# Side-chain swaps in a minibinder against a baseplate assembly protein

Target, a baseplate assembly protein or possibly one domain of it: MALKRMIVELGMGTDLRGSDYTKAAVRALKDALWHNSLTIAPALGKAPEDMHVRVLVGVPKPTLVDRAAVAAVLPYGTREVDVVEGGLEIMNDDGTNLTVIANVAAVVYLNVENA

Starting minibinder, 71 residues: SMSLEELFQRGLRRFYKALKEKGVSPKKVKKYMYWFAYLVSIMPDGDEHTEEDEERVFEKAMEDVEKALSQ

Computed backbone of the complex, before any changes:
Amino acid sequence: MALKRMIVELGMGTDLRGSDYTKAAVRALKDALWHNSLTIAPALGKAPEDMHVRVLVGVPKPTLVDRAAVAAVLPYGTREVDVVEGGLEIMNDDGTNLTVIANVAAVVYLNVENA
Amino acid sequence: SMSLEELFQRGLRRFYKALKEKGVSPKKVKKYMYWFAYLVSIMPDGDEHTEEDEERVFEKAMEDVEKALSQ
């Protein structure tokens, strides 16, 4: 049995009210996973518990992200969450509000039997 | 060389800077950033991507933006 890299899902998430980096990161991960990653194990005849997901989060201030909250988005399987400098801050037209964008890569692995 | 996720993170920041320099509105910036994410998502998976790969996807994304803005 070995972990095989099956797919990478990319996502982005925002916090429109300012600098809630955790909320932006959580939304980015949900965006990344919404259509494909939660169904990949069943589609291959595997239990969802057989998934291992490496989550790479990019935000402007990595120390402000609650990694446990990000990990909790994944309902089953194993996970690793790394938070690094990335993402964006976009000022609105009149300079009164800063929108945070987090970017996420969710790299999905499955345990498969080696031949 | 770099992983696809590293290329994604570096590329997004570079692409945002380029859109800002072109004066693209914040609403369109968000739309084009998602388009950039799509372009990266169809690249081969792996950890052997080069700076040339990074340059190629950036140039493609900018070309697409320029076409969209000229319409």

The site lay mostly on the target's β-strands, where nonpolar Leu10, Met12, Leu56, Leu88 and Ile90 shared the surface with polar Asn103 and charged Arg5. The binder's first helix lay along target Leu56, Asn103 and Leu88, and its second covered target Leu10 and Met12. Binder Glu5 and Asp45 both formed salt bridges with target Arg5.

All structures and binding effects here were computed, not measured. Each candidate was made from the best design so far, called the template, and compared with it.

## Candidate 1: F8Q

Binder Phe8, in the first helix, rested against target Leu10 and Asn103. Swapping it for glutamine was expected to hurt, and Phe8 stayed. The candidate could not be placed reliably on the target. A flexible, polar amide was probably a poor substitute for a ring covering a leucine.

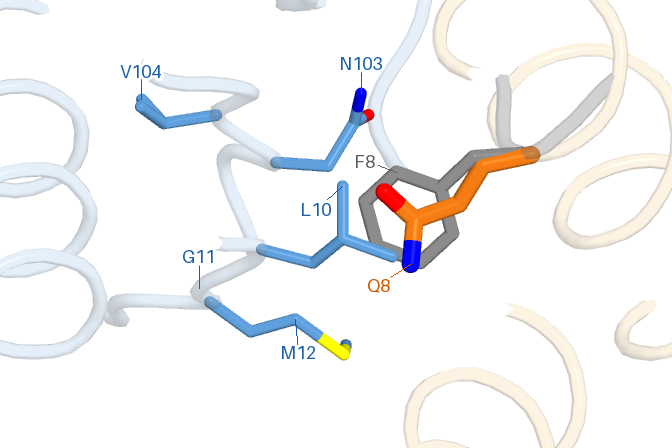
F8Q overlaid on the template's pose, with the old side chain gray, the new one orange and target residues, including Leu10, Met12 and Asn103, blue. These views use one predicted model apiece and draw its polar contacts as dashes; only those that persist from model to model count as bonds in the text.

## Candidate 2: Y16R

Farther along the first helix, binder Tyr16 touched target Leu88 and Ile90 and hydrogen-bonded to the backbone of target Glu89. Arginine here was predicted to destabilize the complex and was not kept. No dependable binding arrangement emerged, perhaps because a full charge was hard to accommodate beside those nonpolar side chains.

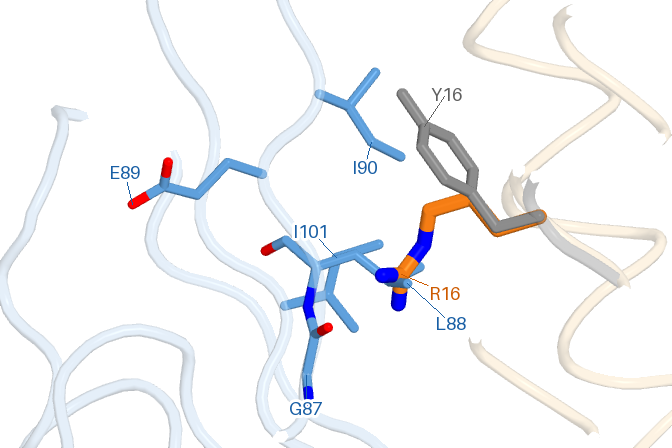
Y16R overlaid on the template's pose, near target Leu88, Glu89 and Ile90.

## Candidate 3: A37R

Binder Ala37, in the second helix, only grazed target Leu10. The swap to arginine was expected to enhance affinity, and this candidate became the template.

Arg37 lay along target Leu10, Gly11 and Met12 and formed a salt bridge with Asp31 in a target helix. Both parts of the side chain probably mattered: its hydrocarbon stem covered surface beyond alanine's reach, and its charged tip found an acidic partner.

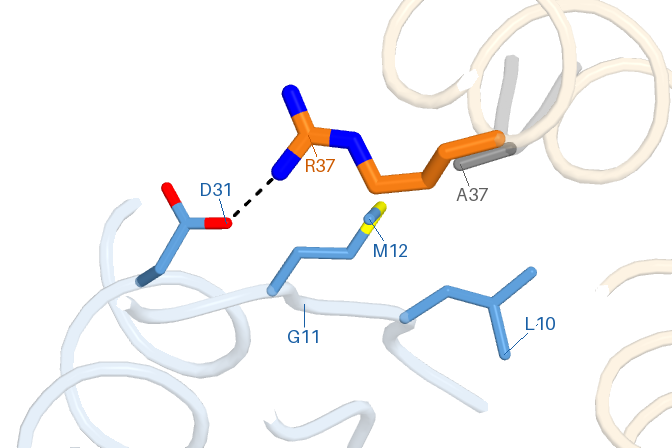
A37R with target Leu10, Gly11, Met12 and Asp31.

## Candidate 4: F8Y

Binder Phe8 now contacted target Leu10, Met12 and Asn103. Adding a hydroxyl to make tyrosine was expected to reduce affinity, so the template stood. The binder adopted a different pose, in which Tyr8 had no consistent contact with the target. In these surroundings, the hydroxyl may have lacked room or a hydrogen-bond partner.

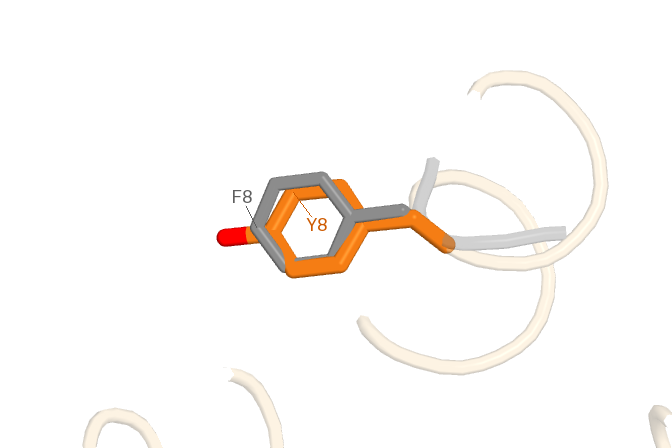
F8Y with the template's binder overlaid on the new pose and no target residue near enough to draw.

## Candidate 5: S41G

Binder Ser41, in the second helix, made only glancing contact with target Leu10. Glycine was expected neither to help nor to hurt, and serine was retained. Gly41 brushed the same leucine just as lightly, suggesting that the serine side chain contributed little.

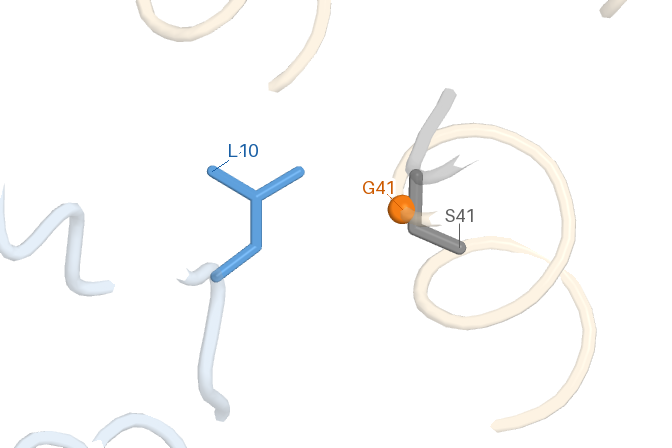
S41G beside target Leu10.

## Candidate 6: Q9I

Binder Gln9, in the first helix, leaned on target Leu56 and hydrogen-bonded to target Asn103. Isoleucine in its place was predicted to stabilize the complex and joined A37R in the template.

Ile9 gave up the hydrogen bond but fitted against target Leu56, Gly58, Asn103 and Val104. Glycine leaves a hollow on a strand's surface, which a branched, nonpolar side chain plausibly filled well. Elsewhere, binder Arg13 gained a salt bridge with target Glu85, binder Tyr16 traded target Ile90 for Gly87, and binder Arg37 lost its packing against target Gly11 and Met12.

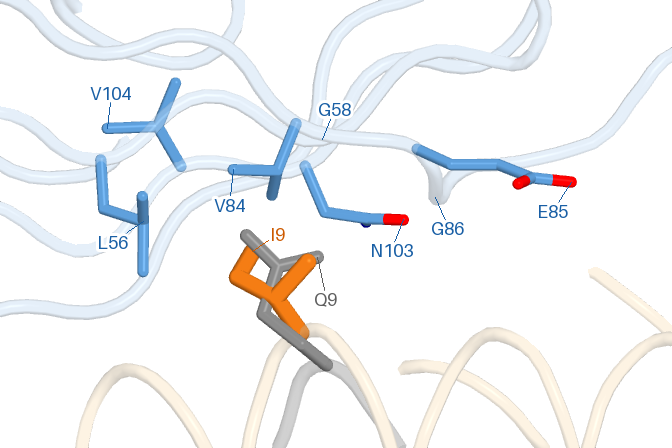
Q9I among target Leu56, Gly58, Asn103 and Val104.

## Candidate 7: F8Q

Glutamine again replaced binder Phe8, which touched target Leu10 and Asn103 in the updated template. The swap was expected to reduce affinity sharply and was dropped. The binder sat differently, and Gln8 held no lasting contact. Arg37 and Ile9 apparently could not compensate for the missing ring.

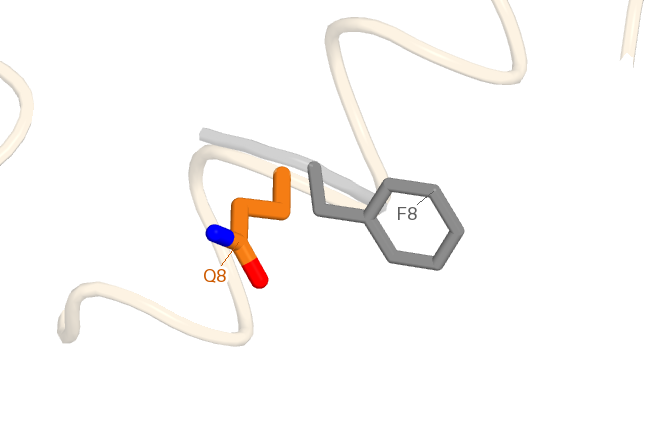
F8Q with the template's binder superimposed on the new pose and no target residue within drawing range.

## Candidate 8: E5R, Y34D and V40I

In the first helix, binder Glu5 paired with target Arg5 and touched target Leu56 and Val107. In the second, binder Tyr34 and Val40 covered target Met12 and Leu10, respectively. Together, E5R, Y34D and V40I were predicted to destabilize the complex severely, and none was kept.

No credible pose was found. E5R may have turned an attraction into repulsion between two arginines, and Y34D put a charge where a ring had covered methionine. The share of each swap could not be separated.

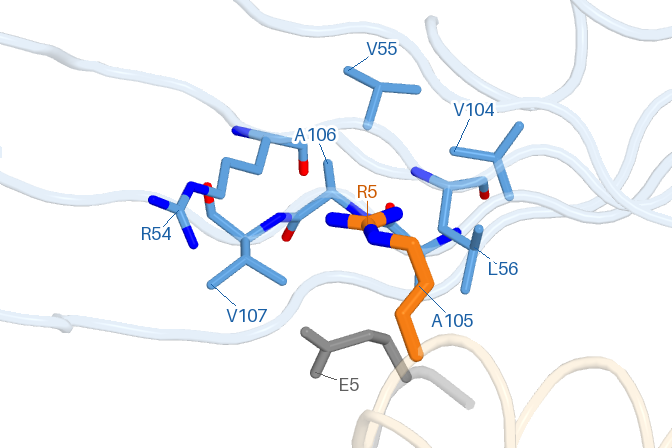
E5R overlaid on the template's pose, near target Arg54, Leu56 and Val107.

## Candidate 9: Y16W, R37D and D45Y

Binder Tyr16 contacted target Gly87, Leu88, Ile101 and Asn103, hydrogen-bonding to the last. Binder Arg37 touched target Leu10, bonded to its backbone and paired with target Asp31, while Asp45, in a binder loop, paired with target Arg5. Combining Y16W, R37D and D45Y was expected to hurt greatly, and the template was unchanged.

The binder's placement became uncertain. Removing the charges needed for both salt bridges, and bringing an acid toward target Asp31, was a likely cause. The effect of tryptophan itself remained unknown.

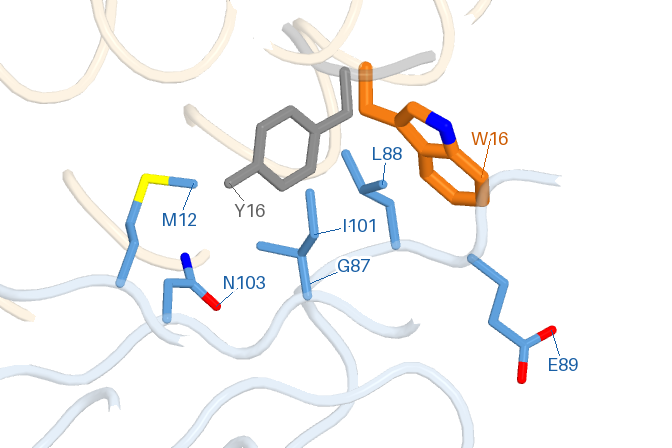
Y16W with target Gly87, Leu88, Ile101 and Asn103.

## Candidate 10: V29T

Binder Val29, in the second helix, touched target Ile90. Threonine, similar in shape but polar, left the expected affinity about level and was not adopted. Thr29 kept no regular contact with the target, so the valine's contact was probably dispensable.

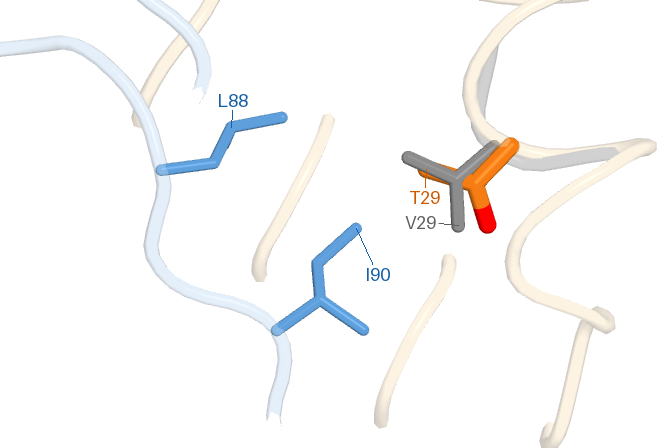
V29T near target Leu88 and Ile90.

## Candidate 11: I9V

Binder Ile9 sat against target Leu56, Gly58, Asn103 and Val104. Shortening it to valine was expected to reduce affinity, and isoleucine stayed. Val9 reached only target Leu56. Since both side chains are branched and nonpolar, isoleucine's extra carbon seemed to be what let it span this patch.

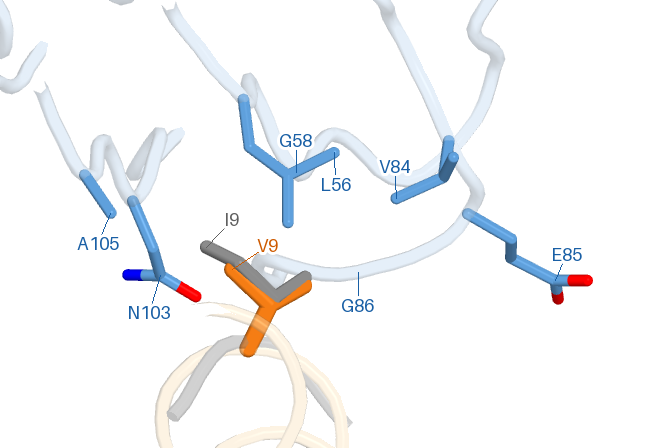
I9V with target Leu56, Gly58 and Asn103.

## Candidate 12: I9K, Y16H and S41I

Binder Ile9 occupied the patch around target Leu56 and Gly58, binder Tyr16 lay by target Leu88 and Asn103, and binder Ser41 skimmed target Leu10. A large destabilization of the complex was predicted for I9K, Y16H and S41I together, and all were discarded.

The candidate had no trustworthy pose. Burying lysine's charge where isoleucine had fitted was a plausible cost, though the other swaps could also have contributed.

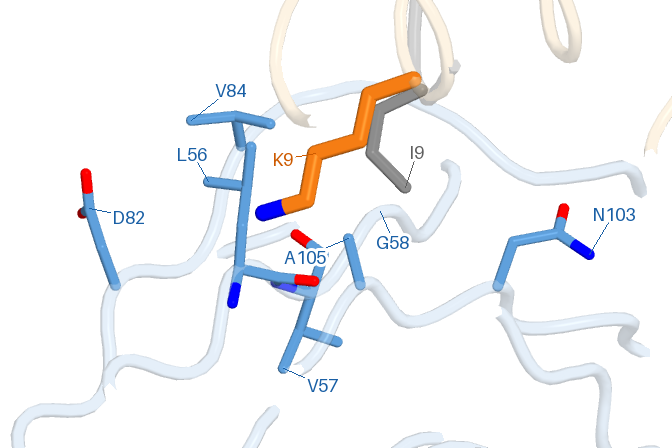
I9K overlaid on the template's pose, among target Leu56, Gly58, Val84 and Asn103.

## Candidate 13: F8Y, L12S and K30R

Binder Phe8 touched target Leu10 and Asn103, and binder Leu12, one helical turn away, touched the same asparagine. In the second helix, binder Lys30 lay against target Met12. The combination of F8Y, L12S and K30R was expected to help, and all three entered the template.

Tyr8 contacted target Leu10, Asn103 and Val104 and hydrogen-bonded to target Asn103 and the backbone of target Gly11. Binder Ser12 scarcely reached target Asn103, and binder Arg30 met target Ile101. Binder Tyr16 gained a hydrogen bond to the target's Glu89 backbone but left Gly87. Binder Asp45 picked up target Val8, and binder Arg37 lost its bond to the target's Leu10 backbone.

F8Y alone had been expected to hurt in candidate 4. Shrinking binder residue 12 may have let the tyrosine settle where its hydroxyl could bond. However, K30R came with it and Ile9 had arrived in between, so no single swap could be credited.

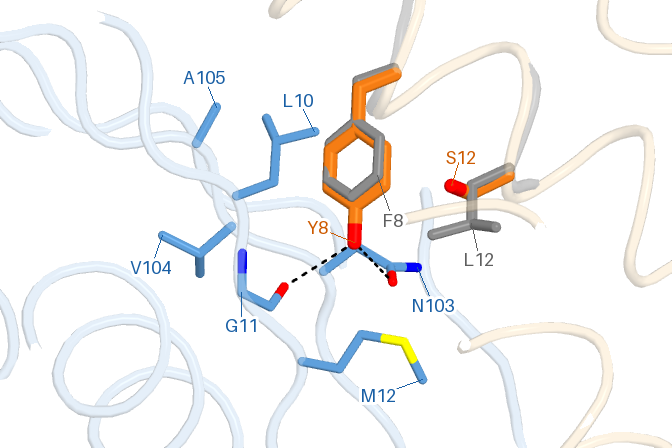
F8Y and L12S with target Leu10, Gly11, Asn103 and Val104.

## Candidate 14: P26A

Binder Pro26, early in the second helix, rested on target Ile90. With alanine, the predicted stability of the complex was essentially unchanged, and proline remained. Ala26 touched target Ile90 and Asn92, and its backbone hydrogen-bonded to target Asp93, while binder Arg13 added packing against target Glu85. The contacts did not explain the lack of a gain.

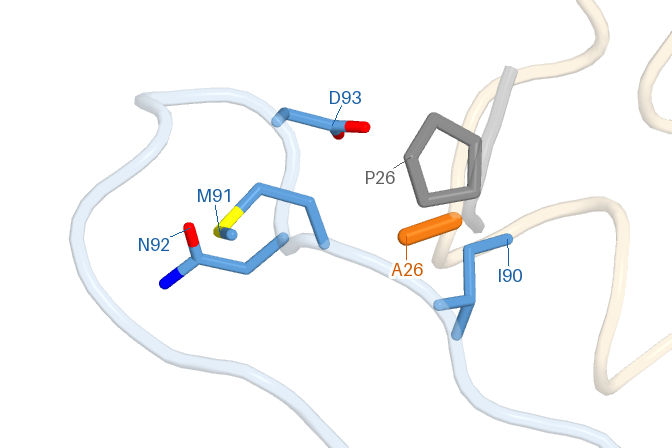
P26A beside target Ile90, Met91, Asn92 and Asp93.

## Candidate 15: V29I

Binder Val29, still against target Ile90, was enlarged to isoleucine. This was expected to make little difference and was not carried forward. Ile29 touched the same residue and nothing new. As with threonine, the position appeared to tolerate small changes without rewarding them.

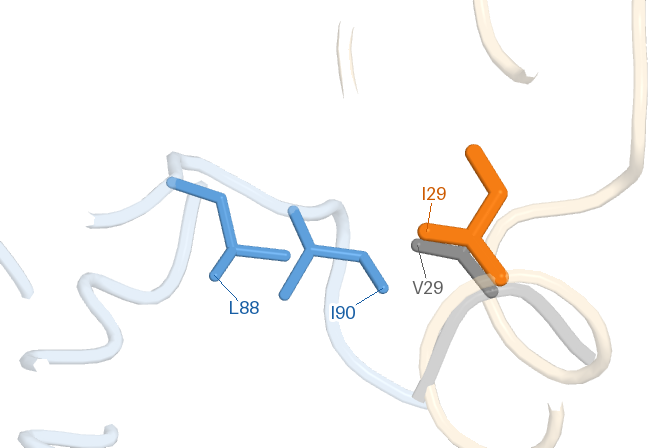
V29I near target Leu88 and Ile90.

## Candidate 16: E6K, Y8L and Y34D

Binder Glu6, in the first helix, just reached target Leu56. Binder Tyr8 engaged target Leu10, Gly11, Asn103 and Val104, and binder Tyr34 covered target Met12. Making E6K, Y8L and Y34D at once was expected to reduce affinity greatly, so the template stood.

The binder moved to another pose, with Lys6 and Leu8 making no stable contacts and Asp34 only skirting target Pro48 and Tyr76. The loss of both aromatic rings was a likely cause, although neither was tested apart from the charge reversal.

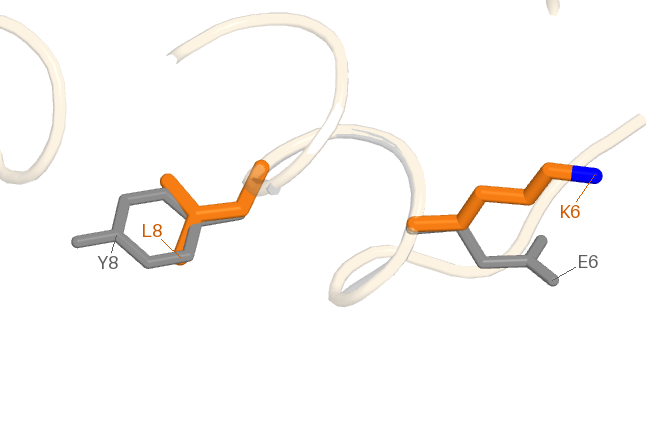
Y8L and E6K with the template's binder overlaid on the new pose and no target residue close enough to show.

## Candidate 17: Y16Q

Binder Tyr16 lay on target Leu88 and hydrogen-bonded to the backbone of target Glu89. Swapping it for glutamine was predicted to stabilize the complex, and the swap was kept.

Gln16 still touched target Leu88 and now hydrogen-bonded to target Asn103. Binder Ser12 also settled against that asparagine and bonded to it, while binder Tyr8 lost its own bond there. Binder Arg13 gained packing against target Glu85, and binder Arg30 and Asp45 lost target Ile101 and Val8, respectively. A neutral amide probably suited the polar cluster around target Asn103. Arginine, tried here while Leu12 was still present, was both longer and charged.

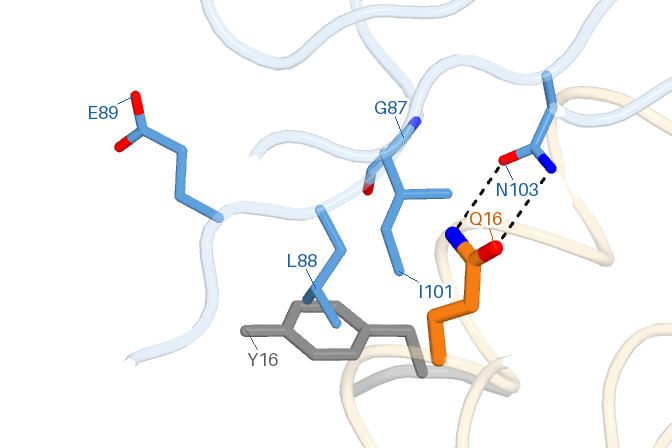
Y16Q with target Leu88, Glu89 and Asn103.

## The design with F8Y, Q9I, L12S, Y16Q, K30R and A37R

Candidate 17 was the best design overall. Its accumulated swaps were expected to enhance affinity greatly over the start, and its interface was predicted with confidence.

Final sequence: SMSLEELYIRGSRRFQKALKEKGVSPKKVRKYMYWFRYLVSIMPDGDEHTEEDEERVFEKAMEDVEKALSQ

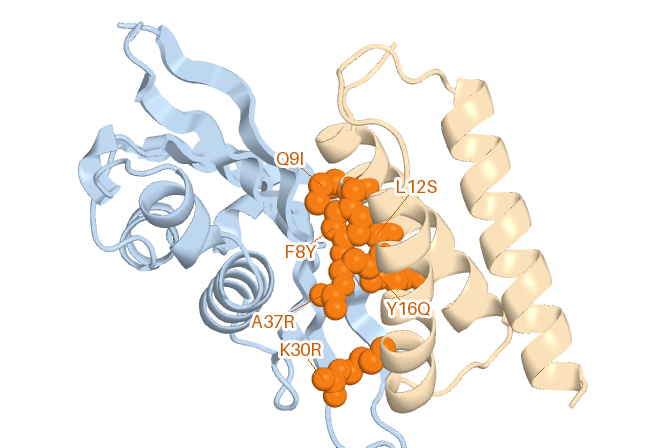
The whole final complex, with the target pale blue, the binder pale orange and side chains that differ from the start as orange spheres.

## What the predictions favored

On the binder's first helix, the predictions favored an aromatic ring at position 8 over target Leu10 and Asn103, and isoleucine at position 9 reaching across target Leu56 and Gly58. Tyrosine at 8 added a bond to the target's Gly11 backbone, but was favored only in designs that also carried Ile9, Ser12 and Arg30. In that setting, neutral polar residues at binder positions 12 and 16 hydrogen-bonded to target Asn103.

On the second helix, arginine was favored at position 37, within reach of target Asp31. Binder Met33, Tyr34 and Val40 covered target Met12 and Leu10. The final model also paired binder Glu5 and Asp45 with target Arg5, and binder Arg13 with target Glu85, though none of these six binder residues was tested alone.

The predictions argued against glutamine at binder position 8, valine at 9 and arginine at 16. They also disfavored combinations that reversed a salt-bridging charge or put a charge at 9 or 34. The small changes tried at 26, 29 and 41 brought no expected benefit.